The target is glutaredoxin from a Rickettsiales bacterium.

Target sequence: MKKISIFTSLICPYCTTAKKVLVEQGHDYREIIVDGDQNSKNIMIKKSGGRKTVPQIFIDDFHIGGCEDLINAVNTGFFDKKINEK

Starting binder sequence: SEGLIRFYEALVEGTEEPYVLAVAILGVGRQAEEAEDAGDVRALRLAIKVFRKARRKGRRLYKKDPVNREELRKILHVIRNDLRETRKMLRAVQ

Predicted complex (target, then binder):
Amino acid sequence: MKKISIFTSLICPYCTTAKKVLVEQGHDYREIIVDGDQNSKNIMIKKSGGRKTVPQIFIDDFHIGGCEDLINAVNTGFFDKKINEK
Amino acid sequence: SEGLIRFYEALVEGTEEPYVLAVAILGVGRQAEEAEDAGDVRALRLAIKVFRKARRKGRRLYKKDPVNREELRKILHVIRNDLRETRKMLRAVQ
Repeated sequence: MKKISIFTSLICPYCTTAKKVLVEQGHDYREIIVDGDQNSKNIMIKKSGGRKTVPQIFIDDFHIGGCEDLINAVNTGFFDKKINEK
Repeated sequence: SEGLIRFYEALVEGTEEPYVLAVAILGVGRQAEEAEDAGDVRALRLAIKVFRKARRKGRRLYKKDPVNREELRKILHVIRNDLRETRKMLRAVQ
């Protein structure tokens, strides 16, 4: 069973949009708020291969990307492919 | 850093809106990072004071604003992180 994570900030319109997309697709997710939390921000940067901005969305350890990347992945069927892989 | 932190303190004291509280605590956090880089003990102490005020405000709003309770829970979570990290900054520059 694959797990979805999203790294966010308190004031982040793109984070709000990304969470709405996940909910609309019927997905649960774990939200990791990076404000005041340098360790979580460092984890996000490492897991994303250097991305310093929010949001960043992952399926387990696979990096989907930011908000635009999530929307593209959903619209092309790539997101469903990744979440349903063995 | 002290001047901007006092500006955010006034926002914390005057607001009943979770969004304004969130803006203020993020602003104080940025100023605390600048204060650490500058070795500014007074600004770091002020930041801690303002985070404590923000925590009291956030707890009060959490009790009386059930519509925004989830948002306020996240704000309170961030304030806890800010207090822990800013106290660590203060120890490092003293």

All structures and binding effects described here are computed predictions, not experimental observations.

## Variant 1: V23A/I25A/N81S

In the binder's second helix, Val23 rests against target Ile11 and Ile25 grazes target Leu10. In its fourth helix, Asn81 meets target Gly36. This variant's predicted grip is far looser than before, and it cannot be placed reliably on the target. All three side chains shrink, probably leaving too little surface in contact.

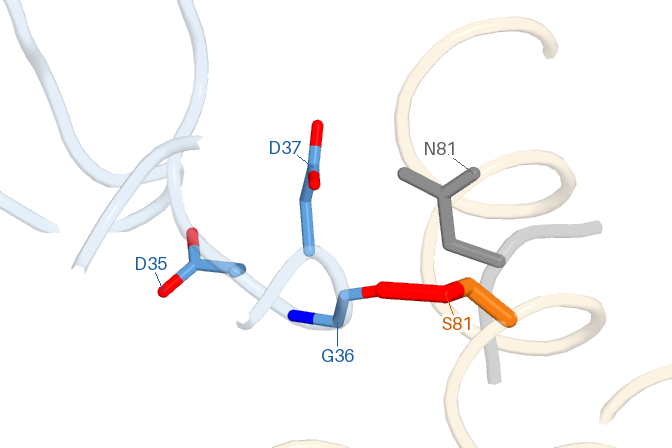
N81S near target Asp35, Gly36 and Asp37, with the old side chain gray, the new one orange and target residues blue. Each close-up shows one of several predicted models, with close polar atoms joined by dashes; the description keeps to bonds found in a majority of the models.

## Variant 2: V78S/N81M

Binder Val78 lies against target Leu10 and Asp35, and Asn81 against Gly36. If these mutations are introduced, binding is expected to weaken sharply. No dependable binding position emerges. Serine is a poor substitute for valine's methyl groups beside a leucine, though methionine may also fit badly.

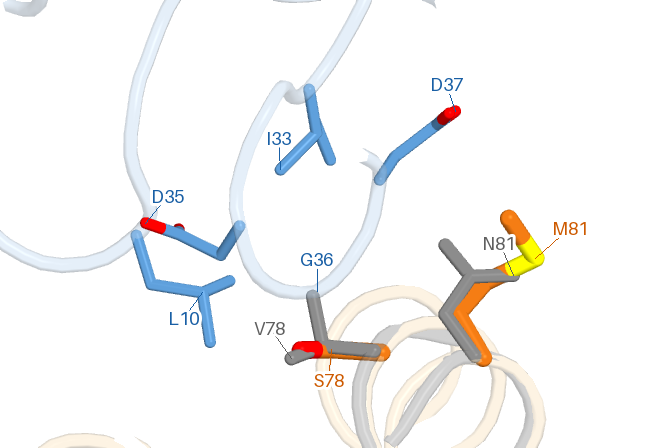
V78S/N81M overlaid on the earlier design's pose, with target Leu10, Ile33, Asp35, Gly36 and Asp37.

## Variant 3: V41I/E71F

Neither Val41, in the binder's third helix, nor Glu71, in its fourth, makes steady contact with the target. Predicted binding rises, and this variant becomes the parent sequence, the design on which further mutations are made. Ile41 stays out of contact, while Phe71 brushes target Leu10. An aromatic ring plausibly suits leucine better than a carboxylate does, but so light a touch is an incomplete explanation.

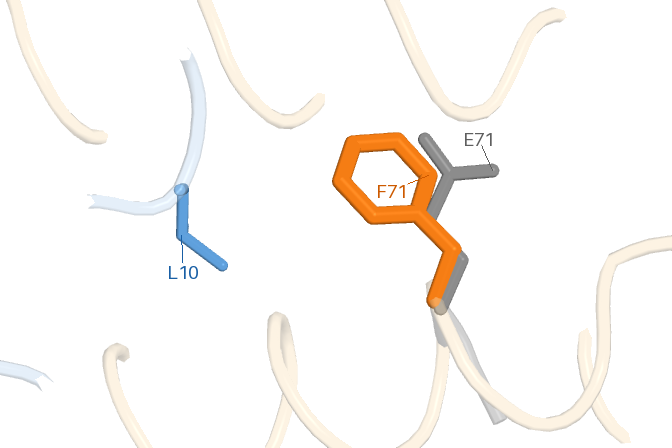
E71F beside target Leu10.

## Variant 4: L26S/K74R/I75N

Binder Leu26 touches target Leu10, Ile11 and Asp35, and Ile75 also touches Leu10. Binder Lys74 forms a salt bridge with target Glu31 and leans on Ile33, close to the like charge of target Lys19. With these mutations in place, computed binding falls steeply. The variant has no reliable placement. Arginine keeps the positive charge, so the likelier cause is two polar replacements against a hydrophobic loop.

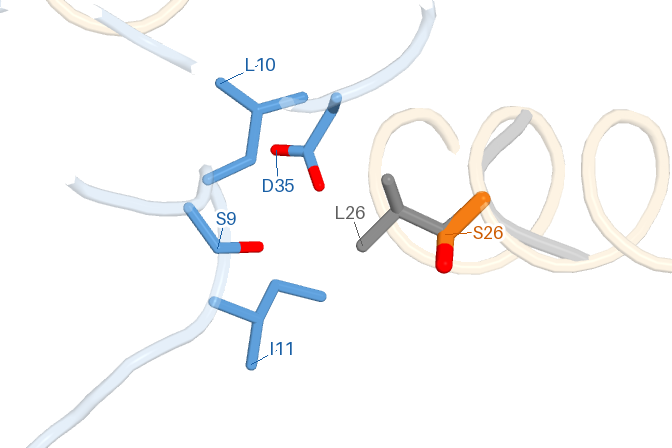
L26S overlaid on the earlier design's pose, with target Ser9, Leu10, Ile11 and Asp35.

## Variant 5: A22V/E85D

Binder Ala22 sits against target Ile11, while Glu85 just reaches Gly36. Predicted recognition is much poorer than in the parent sequence, and the binding arrangement becomes uncertain. Valine may be too bulky for alanine's space. Both valine and aspartate also favor helices less than the residues they replace.

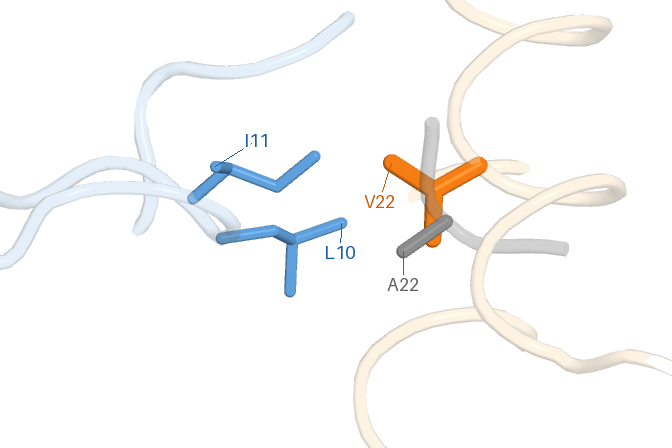
A22V beside target Leu10 and Ile11.

## Variant 6: L26H/V78N

Binder Leu26 and Val78 both contact the target's Leu10 and Asp35, and Leu26 also meets Ile11. Against the target, these mutations make for a much worse predicted binder, with no trustworthy placement. Burying polar groups costs them their hydrogen bonds to water, and the target's hydrocarbon side chains probably offer nothing in return.

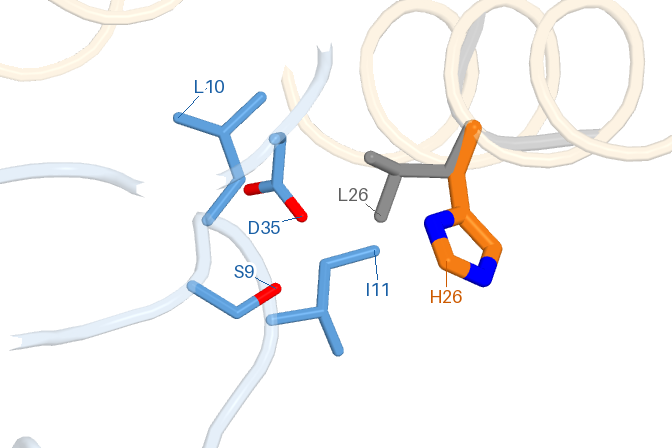
L26H overlaid on the earlier design's pose, with target Ser9, Leu10, Ile11 and Asp35.

## Variant 7: Y19F/D82E

Binder Tyr19 lies on target Ile11, and Asp82, in the fourth helix, skims target Gly36. The modelled grip is tighter than before, making this the new parent sequence. Phe19 keeps the Ile11 contact, Glu82 settles against Gly36, and binder Phe71 now rests fully on Leu10. Glutamate's extra methylene may supply useful reach, although neither mutation is tested alone.

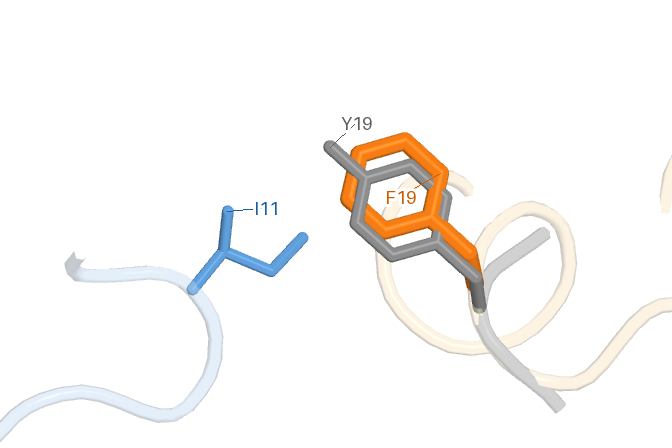
Y19F beside target Ile11.

## Variant 8: F19Y/L26M/K74P

In the parent sequence, Phe19 touches target Ile11, Leu26 touches Ile11 and Asp35, and Lys74 engages Glu31 and Ile33. If these mutations are introduced, predicted binding weakens greatly. Tyr19 and Met26 both retain Ile11, but Met26 loses Asp35. Pro74 meets Leu10 instead of lysine's partners, and binder Phe71 leaves Leu10. Proline is the leading suspect, since it removes the salt bridge and tends to distort helices.

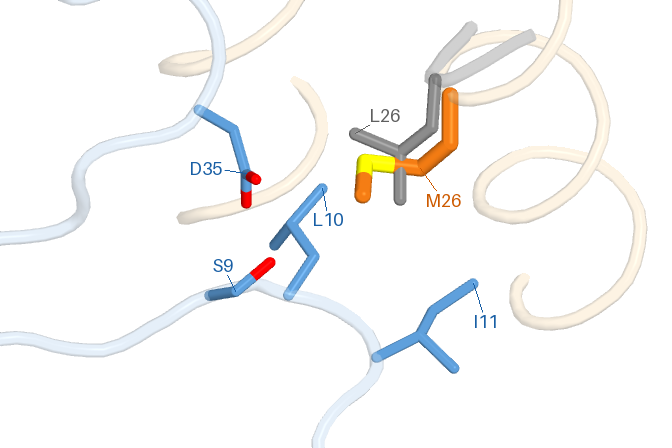
L26M near target Ser9, Leu10, Ile11 and Asp35.

## Variant 9: L26Y/K74E

Binder Leu26 fits against target Ile11 and Asp35, while Lys74 pairs with Glu31 on a target strand. Computed binding drops heavily, and no convincing arrangement is found. Charge reversal would turn attraction to Glu31 into repulsion, apparently without enough compensation from target Lys19. Tyrosine may also crowd leucine's space.

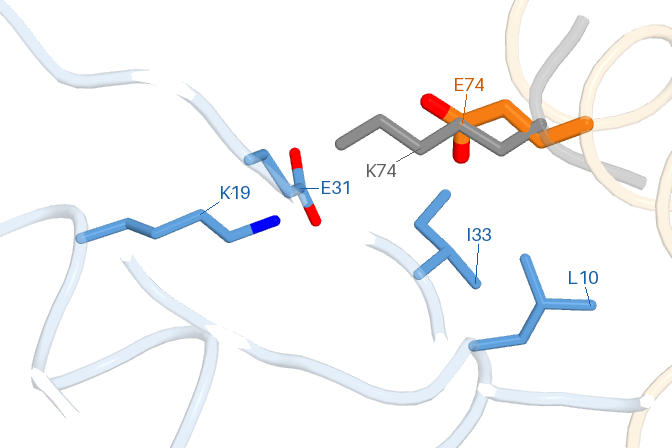
K74E near target Leu10, Lys19, Glu31 and Ile33.

## Variant 10: V23M/F71Q

Binder Val23 contacts target Ile11, and Phe71 contacts Leu10. With both mutations in place, predicted binding stays about level, and the parent sequence is kept. Met23 still meets Ile11, whereas Gln71 has no steady partner. Either the ring's contact matters little here, or the longer hydrophobic side chain at 23 offsets its loss.

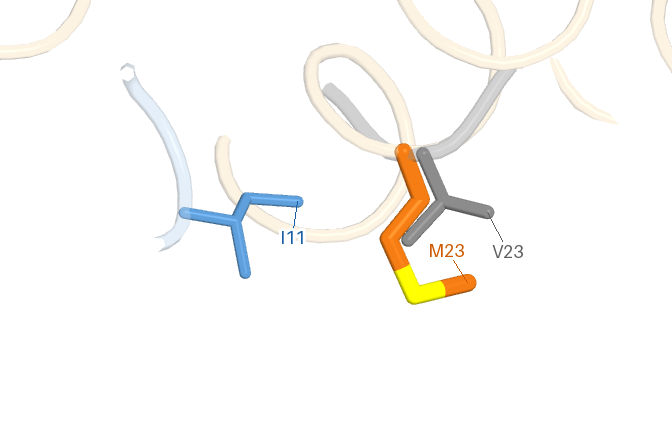
V23M beside target Ile11.

## Variant 11: N81Y/E82G

Binder Asn81 and Glu82 both lie against Gly36 in a target loop. Modelled recognition is far poorer than in the parent sequence. Tyr81 touches Asp37 instead, and Gly82 makes no lasting contact. Losing both contacts with Gly36 probably hurts, and glycine's flexibility may also loosen the binder's helix.

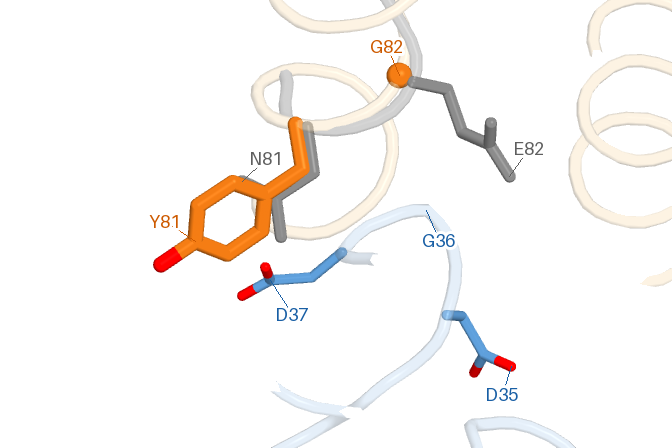
N81Y/E82G near target Asp35, Gly36 and Asp37.

## Variant 12: F19Y/H77Y/E82F

Binder Phe19 touches target Ile11, His77 in the fourth helix touches Ile33, and Glu82 touches Gly36. Together these mutations make for a much better predicted binder, which becomes the parent sequence. Tyr19 and Tyr77 keep the same partners, Phe82 covers both Asp35 and Gly36, and Phe71 loses its close contact with Leu10.

Glycine leaves its backbone exposed, so a flat ring can lie against it. Phenylalanine also removes a negative charge near the acidic loop, while tyrosine may cover Ile33 better than histidine. All are plausible contributions, but none is isolated.

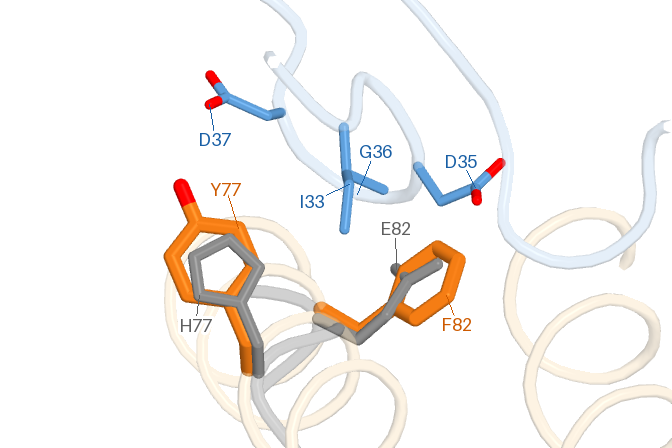
E82F and H77Y near target Ile33, Asp35, Gly36 and Asp37.

## Variant 13: K74Y/N81D

Binder Lys74 bridges to target Glu31 and rests on Ile33, while Asn81 meets Gly36. This variant's predicted grip is much looser than before, and its position on the target is unresolved. Tyrosine cannot form the salt bridge, and aspartate brings a negative charge toward target Asp35 and Asp37. Either could explain the decline.

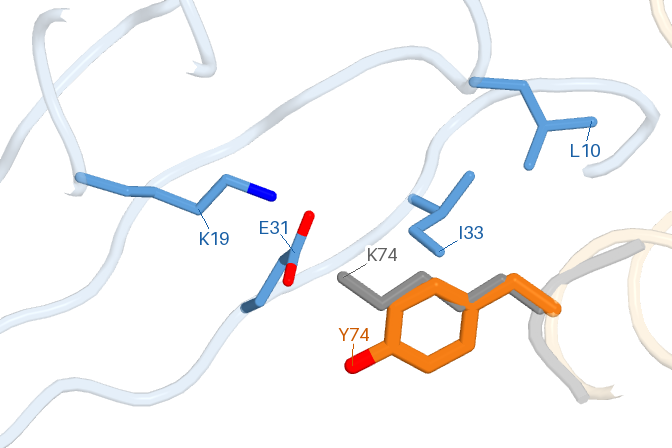
K74Y near target Leu10, Lys19, Glu31 and Ile33.

## Variant 14: Y19F/V23T/K74N

Binder Tyr19 and Val23 share target Ile11, and Lys74 contacts Glu31 and Ile33. If these mutations are introduced, binding is predicted to weaken. Phe19 holds on to Ile11, but the more polar Thr23 only grazes it. Asn74 keeps Ile33 without the salt bridge. Binder Phe71 regains Leu10, which apparently does not make up for these losses.

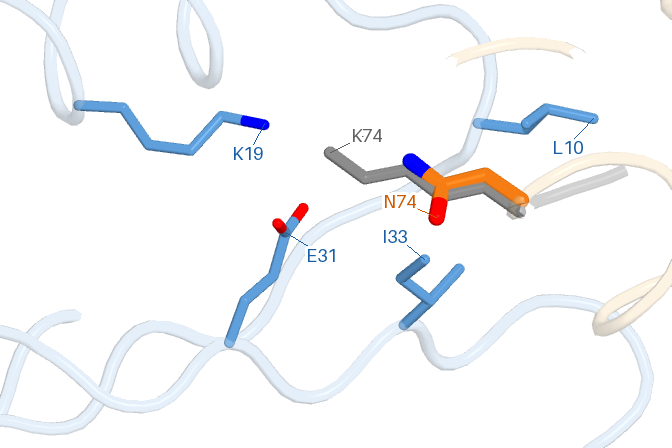
K74N near target Leu10, Lys19, Glu31 and Ile33.

## Variant 15: L26F/N81F

Binder Leu26 adjoins target Ile11 and Asp35, and Asn81 adjoins Gly36. Computed binding drops sharply, leaving no credible placement. Phenylalanine preserves hydrophobicity at 26, so shape is the likely problem: a rigid ring at either position may hold the two surfaces apart.

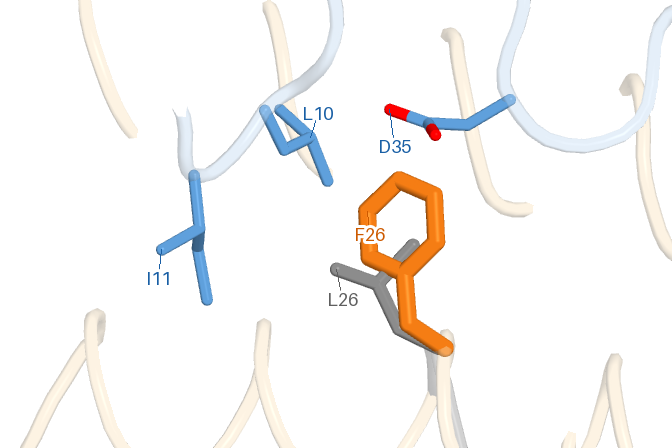
L26F overlaid on the earlier design's pose, with target Leu10, Ile11 and Asp35.

## Variant 16: K74H/V78R/F82T

Along the binder's fourth helix, Lys74 engages target Glu31 and Ile33, Val78 meets Leu10 and Asp35, and Phe82 covers Asp35 and Gly36. With these mutations in place, predicted binding falls a long way, and the variant cannot be positioned with confidence. Histidine is mostly uncharged, and threonine offers less surface than a ring. Arginine could attract Asp35 but is probably too large and polar beside Leu10.

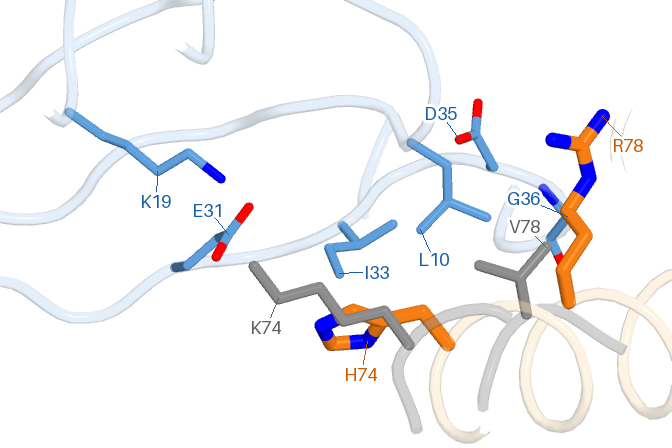
K74H/V78R near target Leu10, Lys19, Glu31, Ile33, Asp35 and Gly36.

## The final design and the target's preferences

Variant 12 is the best overall. It differs from the start by V41I/E71F/H77Y/D82F, is predicted to bind far better, and has a confidently modelled interface.

Final binder sequence: SEGLIRFYEALVEGTEEPYVLAVAILGVGRQAEEAEDAGDIRALRLAIKVFRKARRKGRRLYKKDPVNREFLRKILYVIRNFLRETRKMLRAVQ

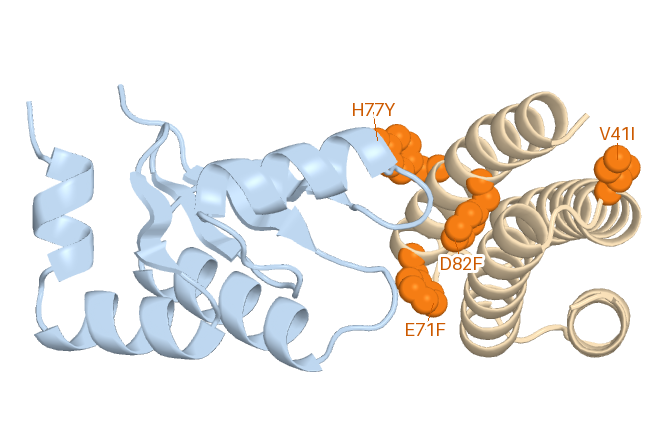
The whole final complex, with the target pale blue, the binder pale orange and side chains that differ from the start as orange spheres.

The predictions favor close hydrophobic cover for the target's Leu10 and Ile11. Around Ile11, the binder does best with an aromatic residue at 19, a small alanine at 22, valine or perhaps methionine at 23, and leucine at 26. Against Leu10, it uses the branched side chains of Ile75 and Val78, while a ring at 71 appears optional.

Along the target's strand, the predictions favor binder Lys74 for its salt bridge to Glu31, with Tyr77 on Ile33. At the Asp35 and Gly36 loop, they favor a compact, neutral Asn81 beside a broad Phe82.

The changes to avoid are polar residues at binder positions 26, 75 and 78, rings at 26 or 81, small residues at 82, and loss of the lysine at 74. Every variant that alters Leu26, Lys74, Val78 or Asn81 is predicted to bind worse, though each carries several mutations, so these preferences remain inferences.